The target is malonate decarboxylase holo-[acyl-carrier-protein] synthase from Verrucomicrobiota, or possibly one domain of it: MTRRTPAPLSVTSVAVARLPRQSSTKSGADVFRRHAFVRLAENAWREATPEGGDIEVLREWLAHGRPLIVRRPCLSDDGLEAYLGLALPGKKRMAFRVPLASVKSIEAPPIWDGKGTHNPGFVFRLYGSRAWGLLTGLLYVTPDSDLDLLVDIDSPAEWESFLSADLRLPDELRVDLEVIFGGDASFSWREYLGPAEDILIKSNRRVWLERKDQLATLFT

The starting design is a 66-residue minibinder: MSEKAKRNVRIARHVKKILLDSGEYQPDEELLEIIAEALHEYLKKNGEAKDEEFDEILKLVREEVG

Here is the predicted structure of the unmutated complex.
């Protein structure tokens, strides 16, 4: 089985992301969690299969040491490949499959520095345009860009603490917060606060509905 | 359309809206399959569908949500 030691916090120091306890650990592909970034060997473009992507773009991307992001496998996936993507500035996305052997590391999203805010007891990580900007050095963020954040909640006690917390998030931006549980599954905080009785859960391999009043049972 | 089917379409439209609003999905056939999977699993959990009814649910999603 894989290591269970937590991954380090920063993108510059992280080589291996922390792996969750999984209900099924059939293959190495099960370590590819929603929102994780993946670094490939520089020559990995030679064995990549494009799925709407451009191999020459991938070659250039890897030559600059830029990571890819985990994406949802297709239904026919046999567990032998990593399903990865990249986002160019201007929202052009490209998708690829690579052999598992091409993967050098799997990294957690970069930690949000919390500029001007303090939320003790919780660590927030970036996703979306702000994460891509930090990881690539390219210009993704515009004045209209949301603040896309992730928070891991790993127990019912942490969930209760989160519900009671006086979170200090920026008021001047739209904040798209996802709550992650079990290391891979997430839901929208805005959706949780909304009126519907059900909430959509997304993981790397599945999307499903849960009753909001049953969510606490999922934090184990 | 039956009241059950109307409710199922409302659930599927809700799922579609959430997925599209995330910016991670495109309005294509893959999205409709994902919606149908989510709806089918939800109905099975509630005792309202069987494993073999996926194709009927996918058809409903394609016709009414697509």
């Amino acid at each position: 089985m894989t290591r269970r030691t937590p991954a380090p916090l920063s993108v510059t120091s992280v080589a291996v992301a922390r792996l969750p306890r999984q209900s099924s650990t059939k293959s190495g592909a099960d370590v590819f969690r929603r929102h994780a970034f993946v670094r490939l060997a520089e020559n990995a473009w030679r064995e990549a299969t494009p799925e709407g992507g451009d191999i020459e773009v991938l070659r250039e991307w890897l030559a600059h040491g830029r990571p890819l992001i985990v994406r949802r496998p297709c239904l026919s996936d046999d567990g032998l490949e990593a399903y990865l993507g990249l986002a160019l500035p201007g929202k052009k996305r490209m998708a690829f499959r690579v052999p598992l052997a091409s993967v050098k590391s799997i990294e957690a999203p970069p930690i949000w520095d919390g500029k001007g805010t303090h939320n003790p007891g919780f660590v927030f990580r970036l996703y979306g345009s702000r994460a891509w900007g930090l990881l690539t050095g390219l210009l993704y963020v515009t004045p209209d860009s949301d603040l896309d954040l992730l928070v891991d909640i790993d127990s019912p006690a942490e969930w209760e603490s989160f519900l009671s917390a006086d979170l200090r998030l920026p008021d001047e931006l739209r904040v798209d917060l996802e709550v992650i549980f079990g290391g891979d599954a997430s839901f929208s905080w805005r959706e949780y606060l909304g009126p519907a009785e059900d909430i959509l859960i997304k993981s790397n391999r599945r999307v499903w509905l849960e009753r909001k009043d049953q969510l606490a049972t999922l934090f184990t | 359309m039956s009241e059950k089917a109307k409710r199922n379409v409302r659930i599927a439209r809700h799922v579609k809206k959430i997925l599209l609003d995330s910016g991670e999905y495109q309005p294509d056939e893959e999205l409709l399959e994902i919606i149908a999977e989510a709806l089918h699993e939800y109905l099975k959990k509630n005792g309202e569908a069987k494993d073999e009814e996926f194709d009927e649910i996918l058809k409903l999603v394609r016709e009414e949500v697509g």

The site centres on the target's hydrophobic strand residues L200, V207 and L209. The binder covers them with V15, I18 and L19 from helix 1 and I34, A38 and Y42 from helix 2. Around this patch, binder E24 forms salt bridges with target R34 and K202, binder E37 with R72, and binder K45 with E210. All structures and effects on binding are computed predictions, not measurements.

The first candidate makes the replacements I34K and A38R, where both original residues rest on target V207 and I34 also meets R72. The binder's predicted grip is greatly loosened. No reliable pose emerges, probably because long, charged side chains suit this hydrophobic surface poorly.

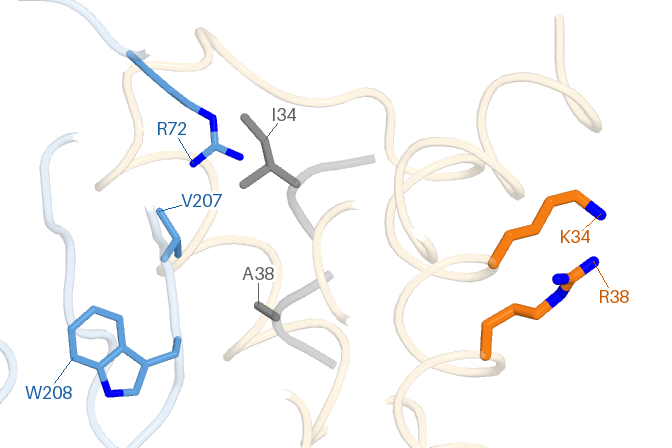
I34K and A38R, with old side chains gray, new ones orange, and target R72, V207 and W208 blue. Throughout, dashed lines are the polar contacts of just the one model drawn; a bond that most other predictions lack is treated as absent in the text.

The next candidate pairs I18L, whose isoleucine lies against target E191 and L200, with A38K over target V207. The complex is likely far looser than with the running best, still the starting design. The binder finds no settled position. A positive charge at 38 is common to both failures and is the natural suspect.

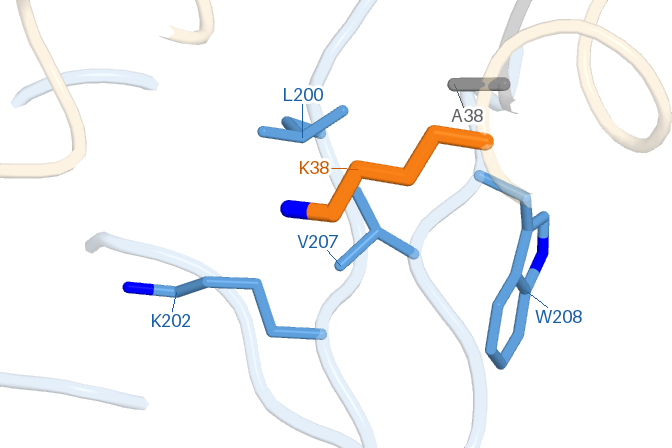
A38K near target L200, K202, V207 and W208.

V15L and K45N change a valine lying on target L200 and L209 and the lysine paired with target E210. The prediction: a much worse binder. With no dependable pose, crowding by the leucine and loss of the salt bridge are both plausible causes.

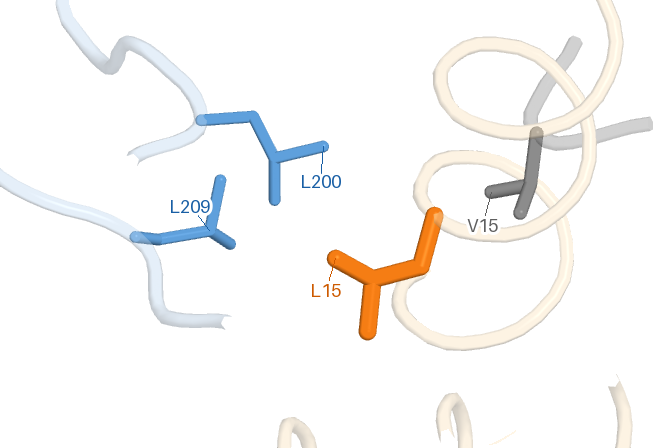
V15L beside target L200 and L209.

I18L returns with A38V, at the positions facing target E191 and L200, and V207, respectively. This variant is predicted to bind better than the running best, and both replacements carry forward. L18 keeps the isoleucine's partners, while V38 reaches target W208 and L209 as well as V207, although binder V15 loses L200 and L19 loses V207. Since I18L also accompanied A38K, valine is clearly favored over lysine, probably because it fills space without burying a charge.

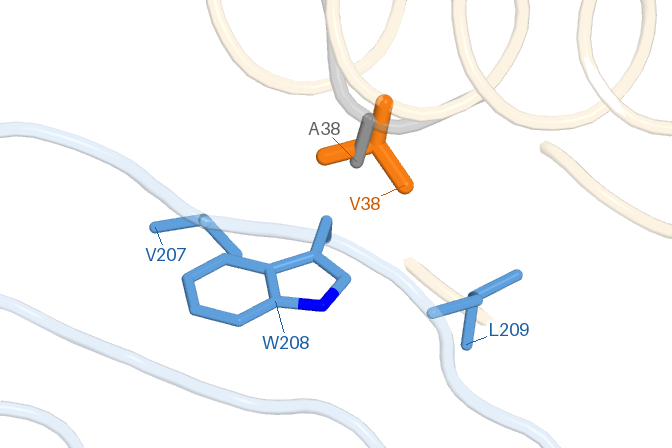
A38V with target V207, W208 and L209.

E37L and Y42A replace a glutamate that now grazes target L75 and a tyrosine resting on target L209. The modelled grip is much weakened. In a shifted pose, L37 meets target R72 and V207, and A42 meets V14. Binder E41 gains a salt bridge to R206, but K45 loses its bridge to E210. Removing the ring from L209 may be the main cost, though neither replacement is tested alone.

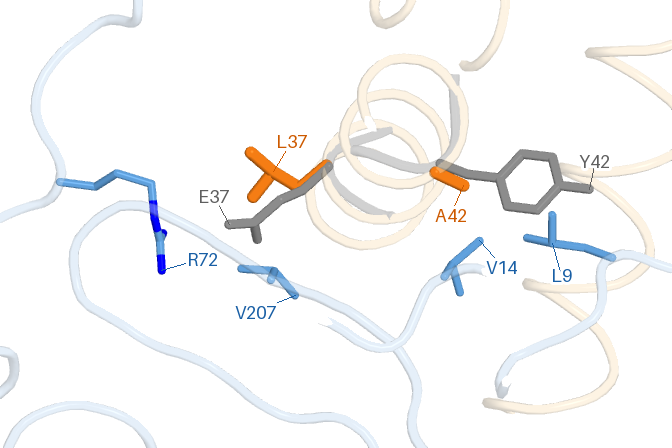
E37L and Y42A with target L9, V14, R72 and V207.

E33Y and I34E alter the binder's contact with target L75 and its contacts with R72 and V207, respectively. The resulting complex is likely looser than with the running best. The binder adopts a different pose in which neither new residue holds a steady contact. As with I34K, a charge in place of the hydrophobic isoleucine may contribute.

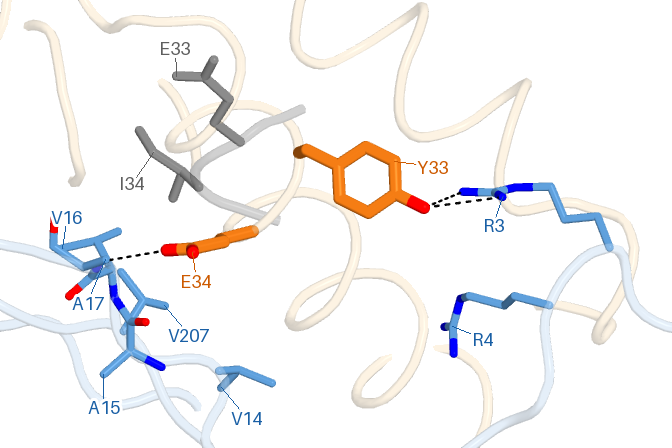
I34E and E33Y with target residues including R3, R4, V14 and V207.

L19Y exchanges a leucine that sits against target L200. The computed result: a far worse binder. No trustworthy pose is found, which suggests that a larger, rigid ring does not fit where helix 1 meets the patch.

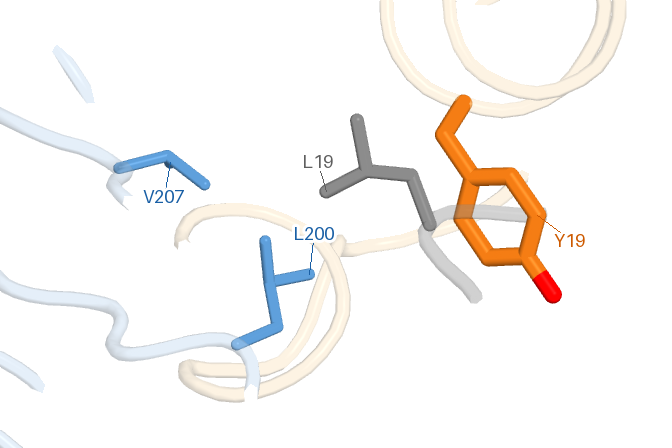
L19Y near target L200 and V207.

Y25F and E33K change a loop tyrosine that brushes target K202 and V207, and the glutamate on target L75. The variant is expected to bind better than the running best, and both replacements are kept. F25 lightly contacts target R72 and K202, K33 has no steady partner, and binder Y42 regains a hydrogen bond to target D198 that the starting design had. That bond may help, but the contacts do not reveal which replacement matters.

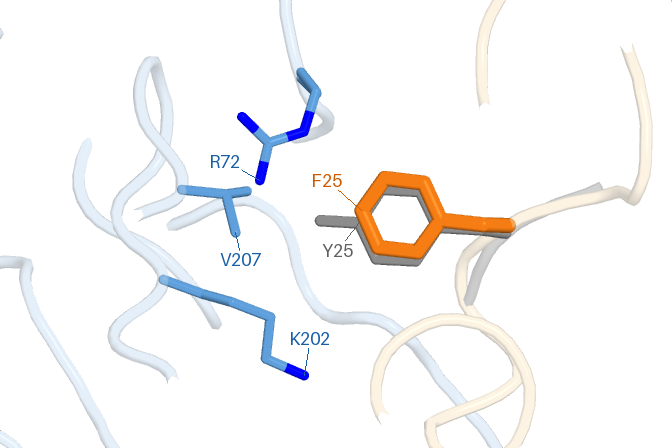
Y25F with target R72, K202 and V207.

The binder is next altered by L18E, at the leucine lying on target E191 and L200. Its predicted hold is sharply loosened, and it has no well-defined pose. A carboxylate here probably both gives up hydrophobic contact with L200 and repels E191.

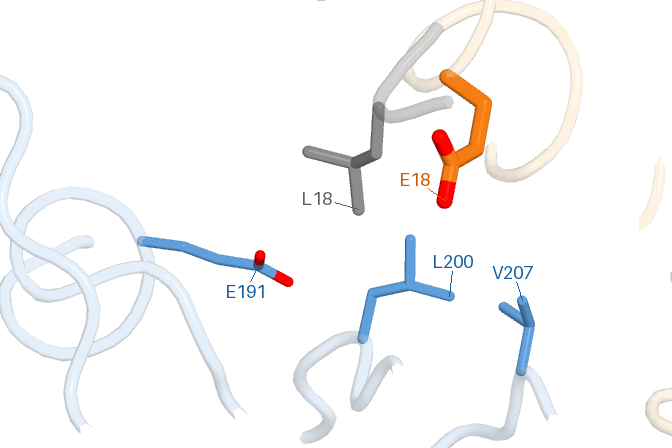
L18E near target E191, L200 and V207.

G23F and F25W replace a loop glycine whose backbone hydrogen-bonds to target R93 and the phenylalanine skimming R72 and K202. This complex is likely much looser than with the running best. The pose shifts: F23 lies on target R93 and G128, and W25 lodges among residues including I69, R71, L86 and W132. Meanwhile binder V15 leaves L209 and E24 loses its salt bridge to K202. The bulky rings seem to draw the binder away from more useful contacts.

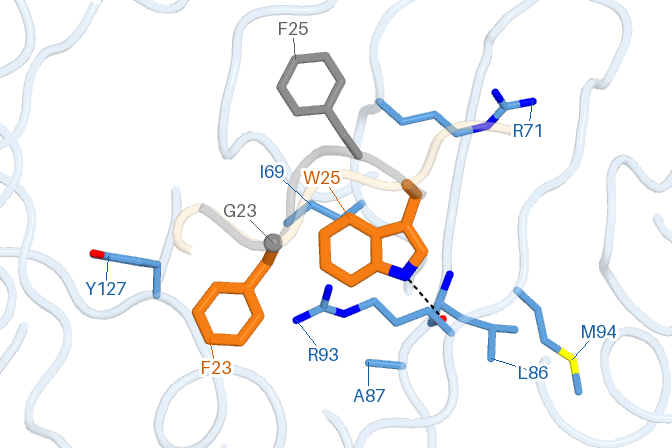
F25W and G23F with target residues including I69, R71, L86 and R93.

F25I changes only that phenylalanine, with its light contact to target R72 and K202. The prediction: a worse binder. I25 just reaches R72 and no longer meets K202. Such marginal contacts explain little, though a flat ring of modest size may suit the loop better than a branched chain.

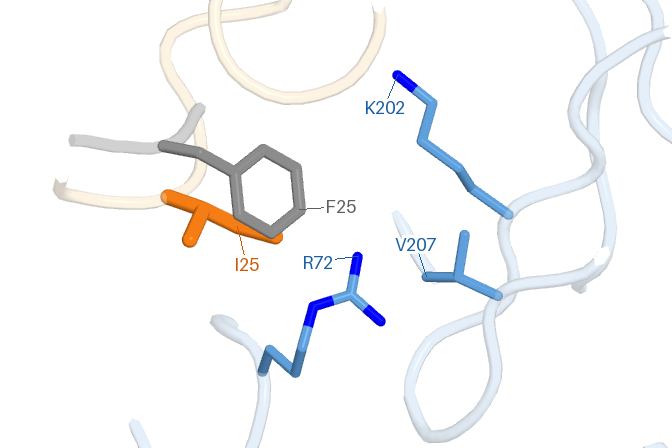
F25I with target R72, K202 and V207.

L19W puts tryptophan in place of the leucine on target L200. The variant is modelled as a far worse binder than the running best. It docks differently, with W19 only grazing target R72. Together with L19Y, this suggests there is too little room for a large aromatic.

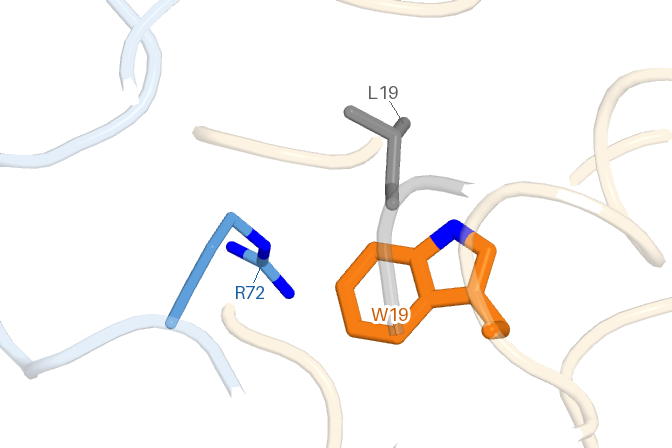
L19W and target R72.

L18Y replaces the neighbouring leucine, which contacts target E191 and L200. The expected grip is greatly weakened. In a different pose, Y18 hydrogen-bonds to target R72 and lies against R72, K202 and V207. The tyrosine probably cannot be accommodated at the original spot, and its new contacts do not compensate.

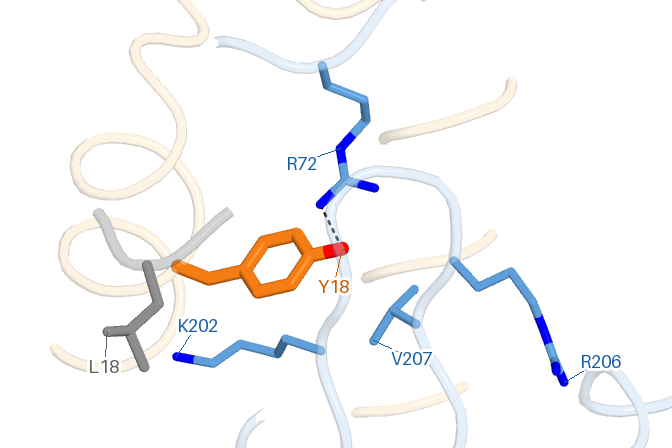
L18Y with target R72, K202, R206 and V207.

D21Q and S22E change the end of helix 1, where D21 has no stable target contact and S22 just reaches target K202. The complex is likely far looser than with the running best. E22 forms a salt bridge with K202 but also sits near the like charge of target E178. As the pose shifts, binder E24 trades K202 for R72, and V15 leaves L209. The new glutamate may simply displace an existing salt bridge while pulling the helix off its seat.

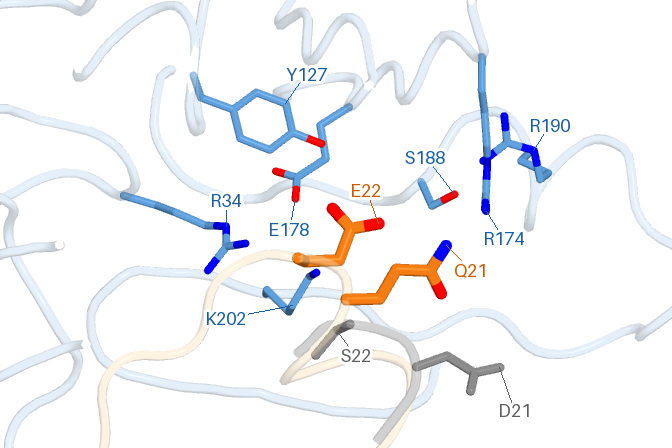
S22E and D21Q with target residues including R34, E178 and K202.

E37I replaces a glutamate that has no steady target partner in the running best. The computed result: a better binder, so the replacement carries forward. The pose adjusts and I37 settles on target L75. Binder E30 now contacts target C74 and hydrogen-bonds to the backbone of L75, while L19 recovers V207. A hydrophobic side chain here plausibly seats helix 2 against this target loop. The similar E37L came with Y42A and in an earlier design, which may explain its different fate.

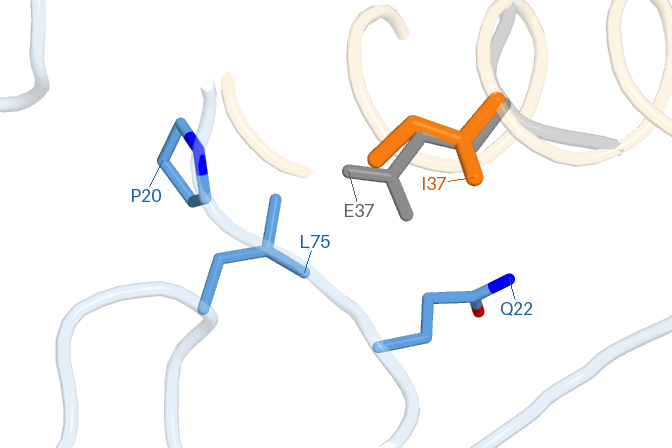
E37I with target P20, Q22 and L75.

R62F changes a helix 3 arginine that makes no lasting contact with the target. This variant is predicted to bind much worse than the running best. F62 makes none either, yet the pose shifts and binder E30 loses its hold on target C74 and L75. The effect appears indirect, and the contacts do not show how it arises.

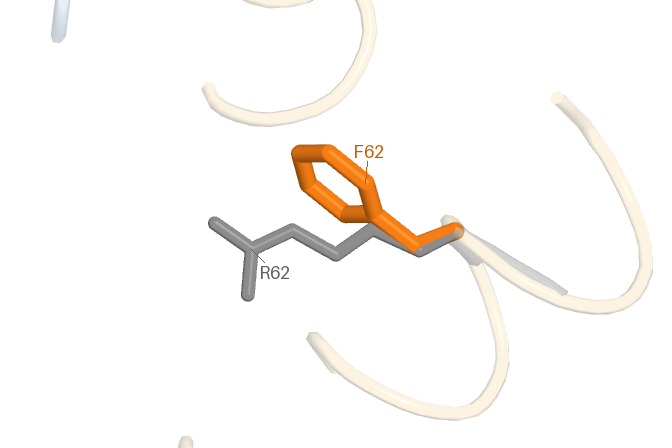
R62F, with no target residue close enough to draw.

E29K reverses the charge of a helix 2 residue that also lacks a steady target contact. The modelled grip is loosened. K29 finds no partner and the pose shifts. Longer-range electrostatics could be involved, but no direct contact accounts for the loss.

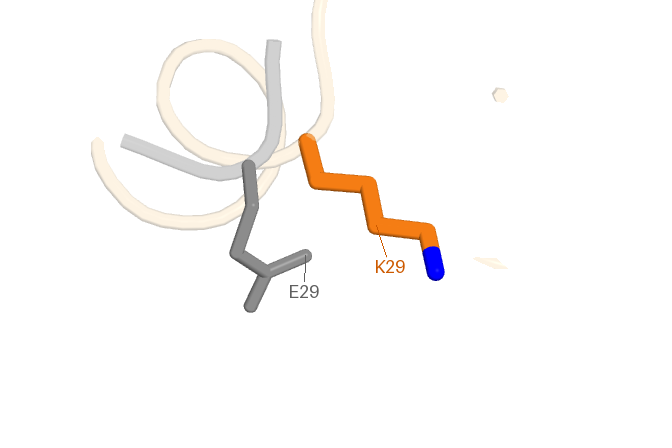
E29K, with no target residue near enough to show.

The best design overall carries I18L, Y25F, E33K, E37I and A38V, has a confidently modelled interface, and is predicted to bind far better than the start: MSEKAKRNVRIARHVKKLLLDSGEFQPDEELLKIIAIVLHEYLKKNGEAKDEEFDEILKLVREEVG

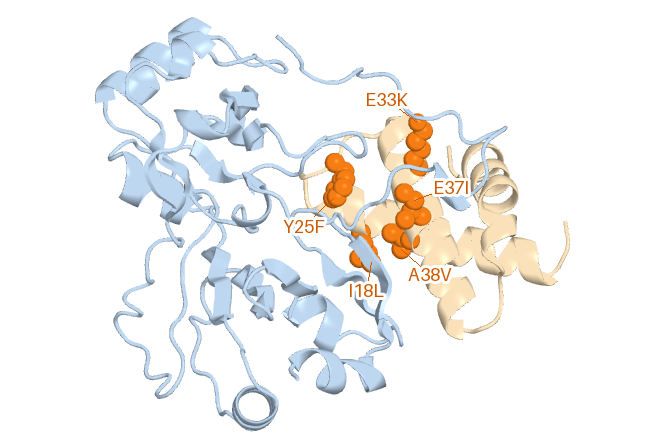
The whole final complex, with the target pale blue, the binder pale orange, and side chains that differ from the start as orange spheres.

The predictions favor a binder that covers target L200, V207 and L209 with moderately sized aliphatic side chains: V15, L18 and L19 on helix 1, and V38 on helix 2. Binder Y42 extends this cover and hydrogen-bonds to target D198. A second contact area forms around target L75, where a hydrophobic I37 joins binder E30, K33 and I34. In the binder's loop, the favored arrangement keeps glycine at 23 for its backbone bond to target R93, and phenylalanine at 25 against R72. Complementary charges line the rim, with binder E24 facing target R34 and K202, E41 facing R206, and K45 facing E210.

The predictions disfavor large aromatics at binder positions 18 and 19, a negative charge at 18, lysine at 38 and isoleucine at 25. Paired replacements also caution, less directly, against a charge at 34, arginine at 38, more bulk at 15 or in the loop, an acid at 22, and giving up Y42 or K45. Binder E29 and R62 are worth keeping even without direct contacts, since the replacements tried there move the pose and weaken predicted binding.